The starting design was a nanobody modelled against tRNA(adenine(34)) deaminase, with its three CDRs and part of its framework lying across a largely helical surface.

Target sequence: MNTNHTRFMNEAIKEAKIGLNEGGIPIGSVIVYKDQIIGRGHNQRVQNGNPLLHGEMDALQNAGRLDSSIYRESTIYSTLSPCIMCSGTIVHYKIPILVVGENETVKDTTMCEDFLIDNKIEIINMDVDECKSMMSTFIHNNKELWFEDISI

Starting nanobody: QVQLVESGGGLVQAGGSLRLSCAASGFTVSSYAMWWYRQAPGKEREWVAAIYPKTDNSWYADSVKGRFTISRDNAKNTVYLQMNSLKPEDTAVYYCNVIGPDSGGDIEEYWGQGTQVTVSA

Here is the predicted structure of the unmutated complex.
Amino acid sequence: MNTNHTRFMNEAIKEAKIGLNEGGIPIGSVIVYKDQIIGRGHNQRVQNGNPLLHGEMDALQNAGRLDSSIYRESTIYSTLSPCIMCSGTIVHYKIPILVVGENETVKDTTMCEDFLIDNKIEIINMDVDECKSMMSTFIHNNKELWFEDISI
Amino acid sequence: QVQLVESGGGLVQAGGSLRLSCAASGFTVSSYAMWWYRQAPGKEREWVAAIYPKTDNSWYADSVKGRFTISRDNAKNTVYLQMNSLKPEDTAVYYCNVIGPDSGGDIEEYWGQGTQVTVSA
């Protein structure tokens, strides 16, 4: 396991923990360029009443307006495999590497993962027990909120 | 000034029990999720248990589920980890952890000093 991946996934987990403390969906993300975090965030749907602010989108917003060449040399870390919206954004900015904490608490991640792979995005699944347990506990305790977020 | 102080570790035979305490100061334990982690020699720190802010909802790593229970006592501003049916694999330094709200862009993460748990065969 690449020790830099563990370090930055732990930072994404910190963001998820902040979201959980705020009463939101505990999904966190960081964007890393040359071993520096250039953007970080967590799902803000509940906190800000904003259906677009998934963890990845929040991290990109907080990275700000950057030259596209920076994103093309970046890695994005997320505690949960991204939805189609966030996957499209990763492809749009050509972020070449996506590292996820887990892909088990959401049904059928195949479509988004195939889309990313078809667009030359490398996906690394770290299969982190803490990410899976935190998310599955949230889903179990907050089914109505979670079903709304995934449009069911 | 946020401070976390773990206690209650020690040497115990397999099958035994210990209760760890995490005494907190500088914040109210009921307002934040609280975590227990452990680190065995030569291994990465691993998550063990967590408890929700404001409620008593808790969750656990698969390796300890059914054997460990996290709880809090708001009057004592203290979080506990009750460890039953201990195994040699549970030998580690145990740490409690809290993440404070991000104010001004900095993440405030706090760890205690740790308490050693040693489980002999």

Residues are numbered sequentially along each chain, not by an antibody scheme. Target Lys17 lay against binder Trp35 and Ile99 and was hydrogen-bonded to binder Tyr37 and Asn97. CDR2 covered target Leu20, Ser133, Met134 and Thr137, while CDR3 reached target Lys14, Ile18 and Asn21. All structures and effects were computed, not measured, and each mutant was judged against the incumbent, the best design so far.

## Mutant 1: Tyr32→Asn, Asn57→Arg, Glu109→Lys

Binder Tyr32 and Asn57 had grazed target Asn21 and Asn141, respectively, while Glu109 formed a salt bridge with target Lys14. Together, the edits were predicted to be strongly deleterious. The nanobody adopted another pose, with Arg57 pairing with target Asp58 and Lys109 meeting target Tyr33, Lys34 and Gln36. Reversing the charge opposite Lys14 may have disfavoured the original pose, although that edit was not isolated.

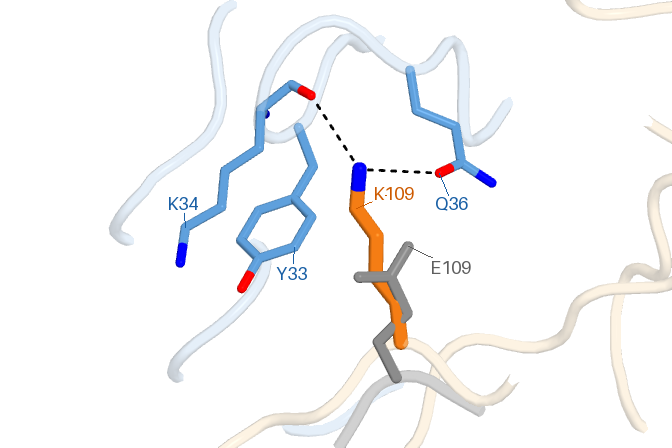
Glu109→Lys is shown with the old binder laid onto the new pose, the old side chain in gray, the new in orange, and target Tyr33, Lys34 and Gln36 in blue. Here and below, any dashes link polar atoms that lie close in one sampled model; the discussion ignores those that don't recur across predictions.

## Mutant 2: Lys54→Arg

Lys54, in CDR2, had made no lasting contact with the target. Arginine was expected to reduce affinity. It gained a hydrogen bond to the backbone of target Asn21, so the contacts did not explain the loss.

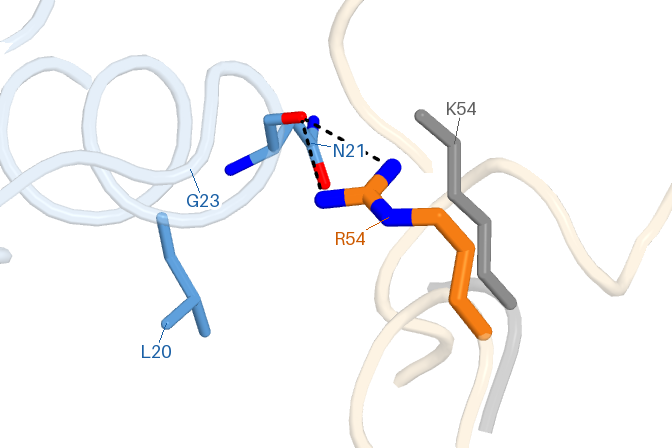
Lys54→Arg is shown beside target Leu20, Asn21 and Gly23.

## Mutant 3: Ser58→Thr

Ser58, also in CDR2, had lacked a stable partner on the target. The edit was predicted to weaken binding. Threonine only brushed target Thr137, leaving the cause unclear.

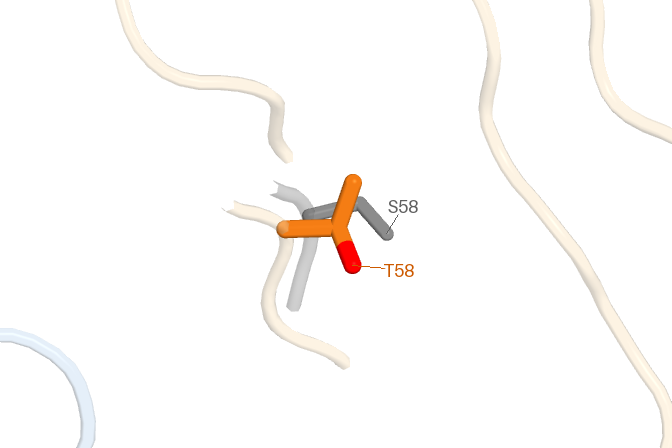
Ser58→Thr is shown with no target residue near enough to draw.

## Mutant 4: Pro53→Gly, Ile99→Phe, Ile107→Glu

Binder Pro53 had rested on target Leu20, Ile99 on target Lys14, Lys17 and Ile18, and Ile107 on that same Ile18. A large reduction in affinity was expected. The mutant could not be placed reliably, so crowding by the bulkier phenylalanine remained only one possible explanation.

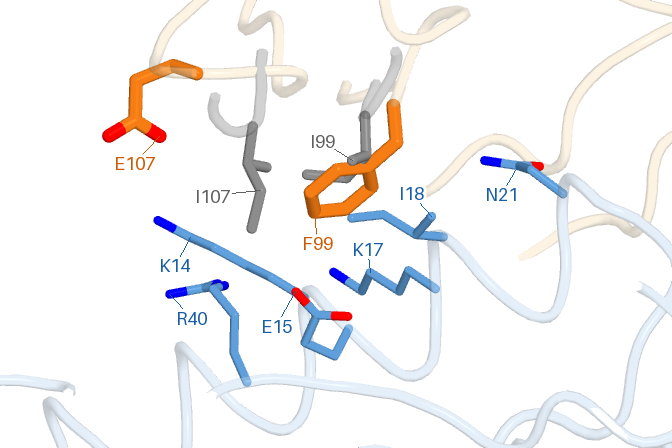
Ile99→Phe and Ile107→Glu appear with target Lys14, Lys17 and Ile18.

## Mutant 5: Ile99→Val, Gly100→Met, Glu109→Asp

Within CDR3, Ile99 had lain against target Lys14, Lys17 and Ile18, Gly100 had no persistent contact, and Glu109 paired with Lys14. The combination was predicted to be beneficial and became the incumbent. Val99 kept Lys17, Ile18 and a backbone hydrogen bond to target Asn21, Met100 skimmed Ile18, and Asp109 preserved the salt bridge. Binder Tyr32 also settled onto Asn21, and Ile107 onto target Lys14 and Glu15. Shorter side chains may have let the loop seat better, but no single edit could be credited.

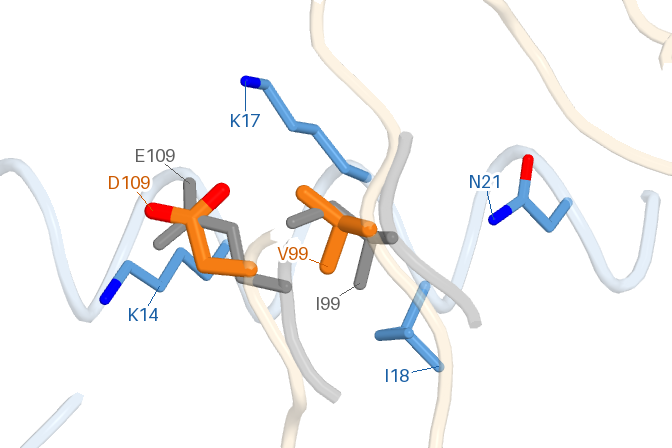
Ile99→Val and Glu109→Asp are drawn with target Lys14, Lys17, Ile18 and Asn21.

## Mutant 6: Pro101→Arg

Pro101, in CDR3, had made only glancing contact with target Ile18. Arginine was predicted to strengthen binding and was carried forward. It formed a salt bridge with target Glu15, while binder Trp35 gained contact with target Leu20, and Val99 with target Lys14. Extending a positive charge to the acidic side chain probably accounted for the gain.

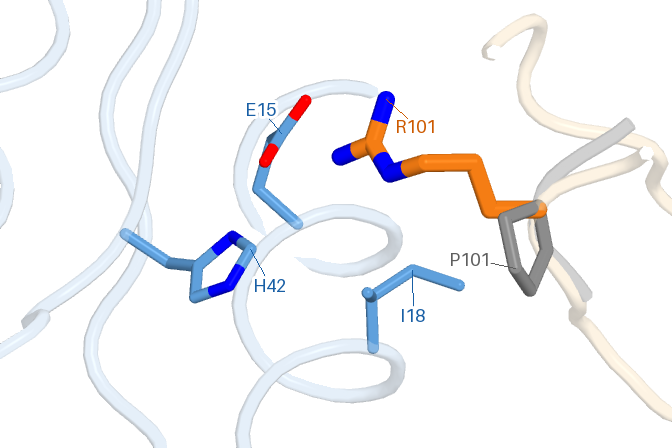
Pro101→Arg appears with target Glu15, Ile18 and His42.

## Mutant 7: Pro53→Ile

In the incumbent, Pro53 of CDR2 had lightly touched target Leu20 and Asn21. Its replacement was predicted to be deleterious. Isoleucine pressed against Asn21, but binder Tyr32 lost its packing there, suggesting that one contact came at the expense of another.

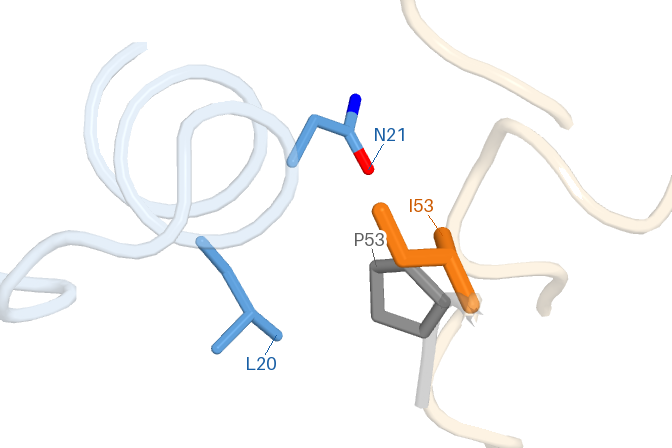
Pro53→Ile is shown beside target Leu20 and Asn21.

## Mutant 8: Ile107→Glu

Binder Ile107 had lain against target Lys14, Glu15 and Arg40. Glutamate at this position was expected to reduce affinity. It formed a salt bridge with Arg40 and contacted target Ile18, but also approached target Glu11. Repulsion there, and between binder Asp62 and target Asp129, may have outweighed the new pairing.

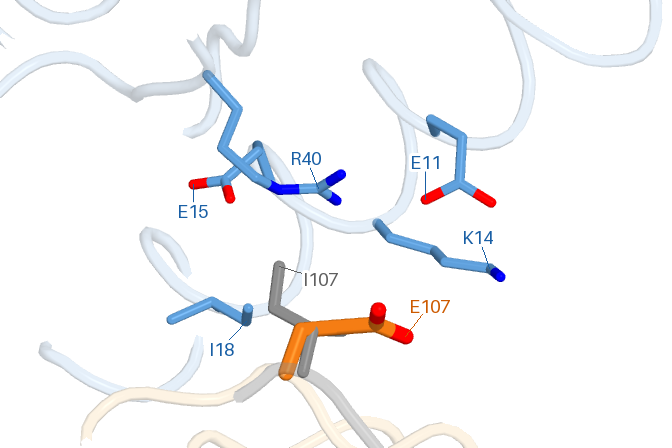
Ile107→Glu is drawn among target Glu11, Lys14, Glu15, Ile18 and Arg40.

## Mutant 9: Ser31→Thr, Asn57→Gln, Trp59→Tyr

Binder Ser31 and Asn57 had grazed target Asn21 and Asn141, respectively, whereas Trp59 spanned target Leu20, Ser133, Met134 and Thr137. Weaker binding was predicted. Although Gln57 now leaned on Asn141, Tyr59 fell short of Leu20, and binder Trp35 lost its packing against target Leu20, Glu130 and Met134. The smaller ring plausibly loosened this hydrophobic cluster, though the other edits may have contributed.

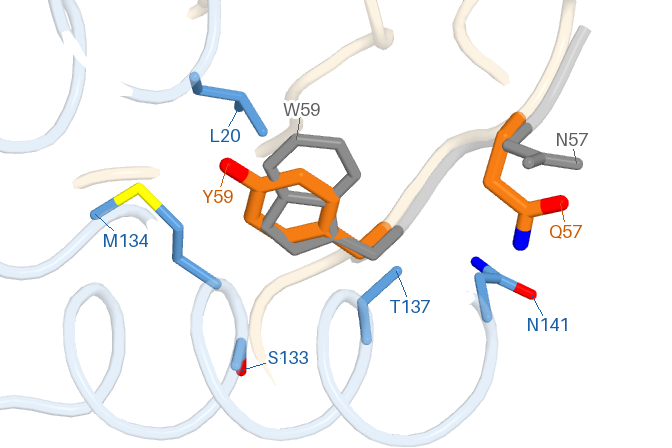
Trp59→Tyr and Asn57→Gln appear with target Leu20, Ser133, Met134, Thr137 and Asn141.

## Mutant 10: Tyr52→Arg, Asn97→Leu, Val99→Met

Binder Tyr52 had covered target Leu20, Asn97 had hydrogen-bonded to target Lys17, and Val99 had contacted target Lys14, Lys17 and Ile18. These edits were predicted to weaken binding greatly. Arg52 made only marginal contacts, Leu97 lost the hydrogen bond, and Met99 no longer met Ile18. Depriving the lysine of a polar partner was probably one of several costs.

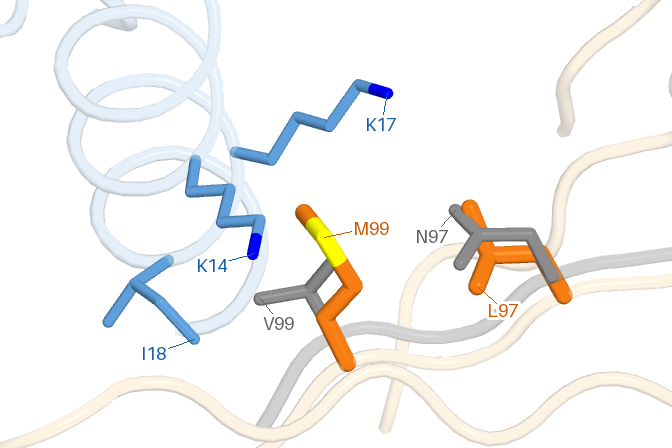
Val99→Met and Asn97→Leu are shown with target Lys14, Lys17 and Ile18.

## Mutant 11: Asp109→Glu

Binder Asp109 had formed a salt bridge with target Lys14. Restoring glutamate was predicted to be neutral, and the incumbent kept aspartate. The bridge persisted, suggesting that charge mattered more here than side-chain length.

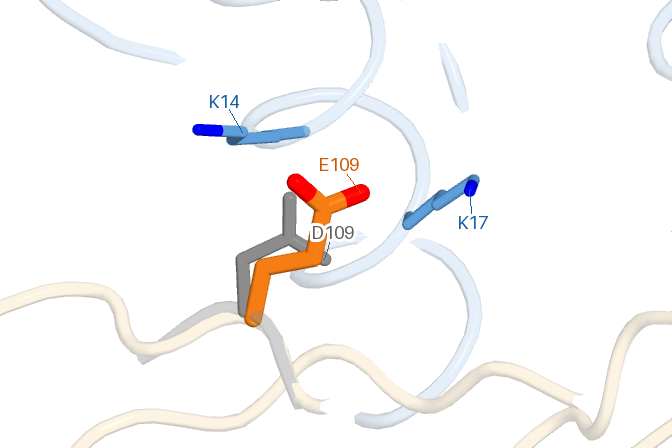
Asp109→Glu is drawn beside target Lys14 and Lys17.

## Mutant 12: Tyr32→Ile, Asn97→Ala, Ile107→Leu

Binder Tyr32 had rested on target Asn21, Asn97 had hydrogen-bonded to target Lys17, and Ile107 had met target Lys14, Glu15 and Arg40. Affinity was expected to fall sharply. Ile32 retained its contact, but Ala97 lost Lys17, Leu107 exchanged Arg40 for target Ile18, and binder Arg101 lost its bridge to Glu15. The missing polar interactions offered a likely explanation, without singling out an edit.

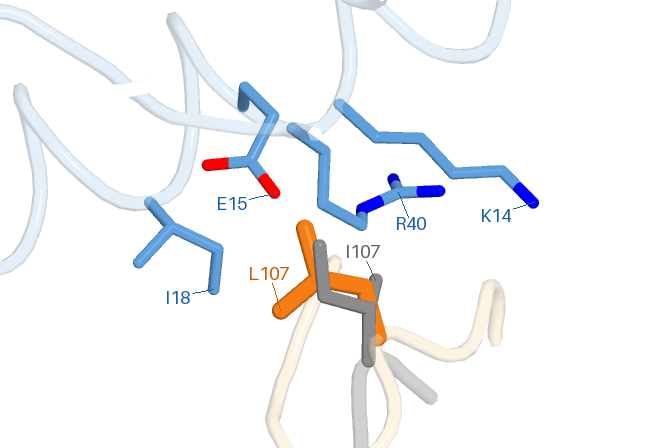
Ile107→Leu appears among target Lys14, Glu15, Ile18 and Arg40.

## Mutant 13: Tyr52→Leu

Tyr52, in CDR2, had lain against target Leu20. Leucine was predicted to be deleterious. It maintained no target contact, presumably because it lacked the reach and breadth of the aromatic ring.

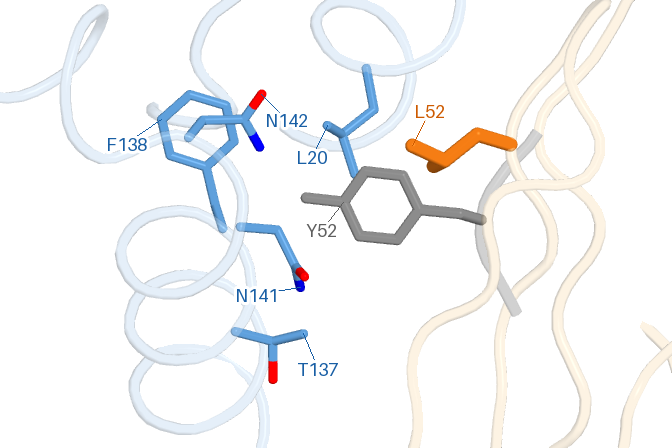
Tyr52→Leu is shown with target Leu20, Thr137 and Phe138.

## Mutant 14: Arg101→Ile

Binder Arg101 had paired with target Glu15. This edit alone was expected to reduce affinity greatly. Isoleucine settled against target Ile18, but hydrophobic contact apparently could not replace the salt bridge.

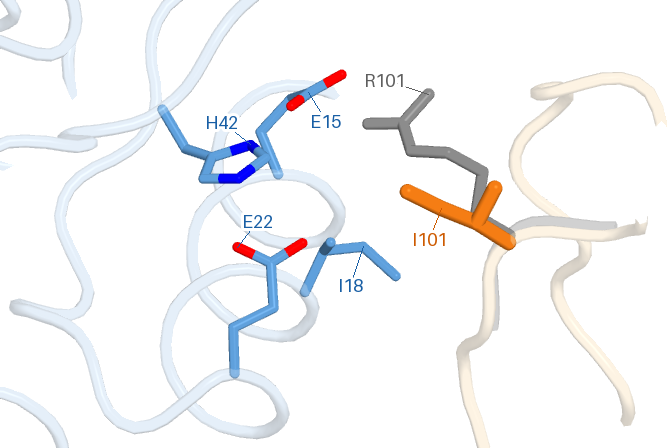
Arg101→Ile is drawn with target Glu15, Ile18, Glu22 and His42.

## Mutant 15: Trp35→Met, Ile107→Leu, Asp109→Glu

Binder Trp35 had spanned target Lys17, Leu20, Glu130 and Met134, Ile107 had contacted target Lys14, Glu15 and Arg40, and Asp109 had paired with Lys14. The combination was predicted to be strongly deleterious. Met35 retained only Lys17, Leu107 met Lys14 and target Ile18, and binder Asn97 lost its hydrogen bond. Since Asp109→Glu alone had appeared neutral, losing the broad indole was a likely cause, though Leu107 could have shared the blame.

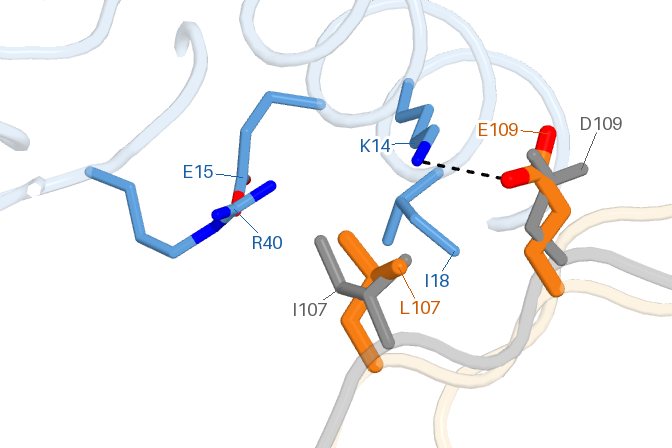
Ile107→Leu and Asp109→Glu appear with target Lys14, Glu15, Ile18 and Arg40.

## The resulting design

The best design was mutant 6, carrying Ile99→Val, Gly100→Met, Pro101→Arg and Glu109→Asp. Its interface was modelled with confidence, and it was predicted to bind far more strongly than the starting nanobody.

Final sequence: QVQLVESGGGLVQAGGSLRLSCAASGFTVSSYAMWWYRQAPGKEREWVAAIYPKTDNSWYADSVKGRFTISRDNAKNTVYLQMNSLKPEDTAVYYCNVVMRDSGGDIEDYWGQGTQVTVSA

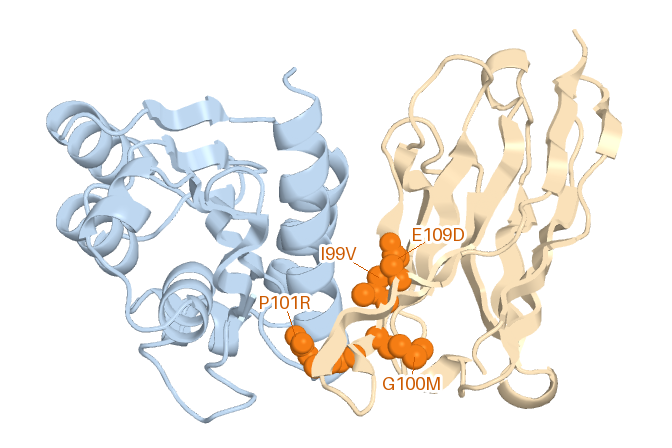
The final complex is shown with the target in pale blue, the binder in pale orange and the altered side chains as orange spheres.

The predictions favoured a binder with an aromatic core: tryptophans at 35 and 59 over target Leu20 and Met134, with tyrosine at 52 also against Leu20. Polar partners surrounded target Lys17, supplied by binder Tyr37 and Asn97. In CDR3, they favoured arginine at 101 opposite target Glu15, either acidic residue at 109 opposite target Lys14, a compact branched side chain at 99, and isoleucine at 107. They argued against shrinking the aromatic residues, removing either salt bridge or placing an acid near target Glu11. Bulkier residues at 99 and nonpolar ones at 97 also appeared unfavourable, although these were seen only alongside other edits.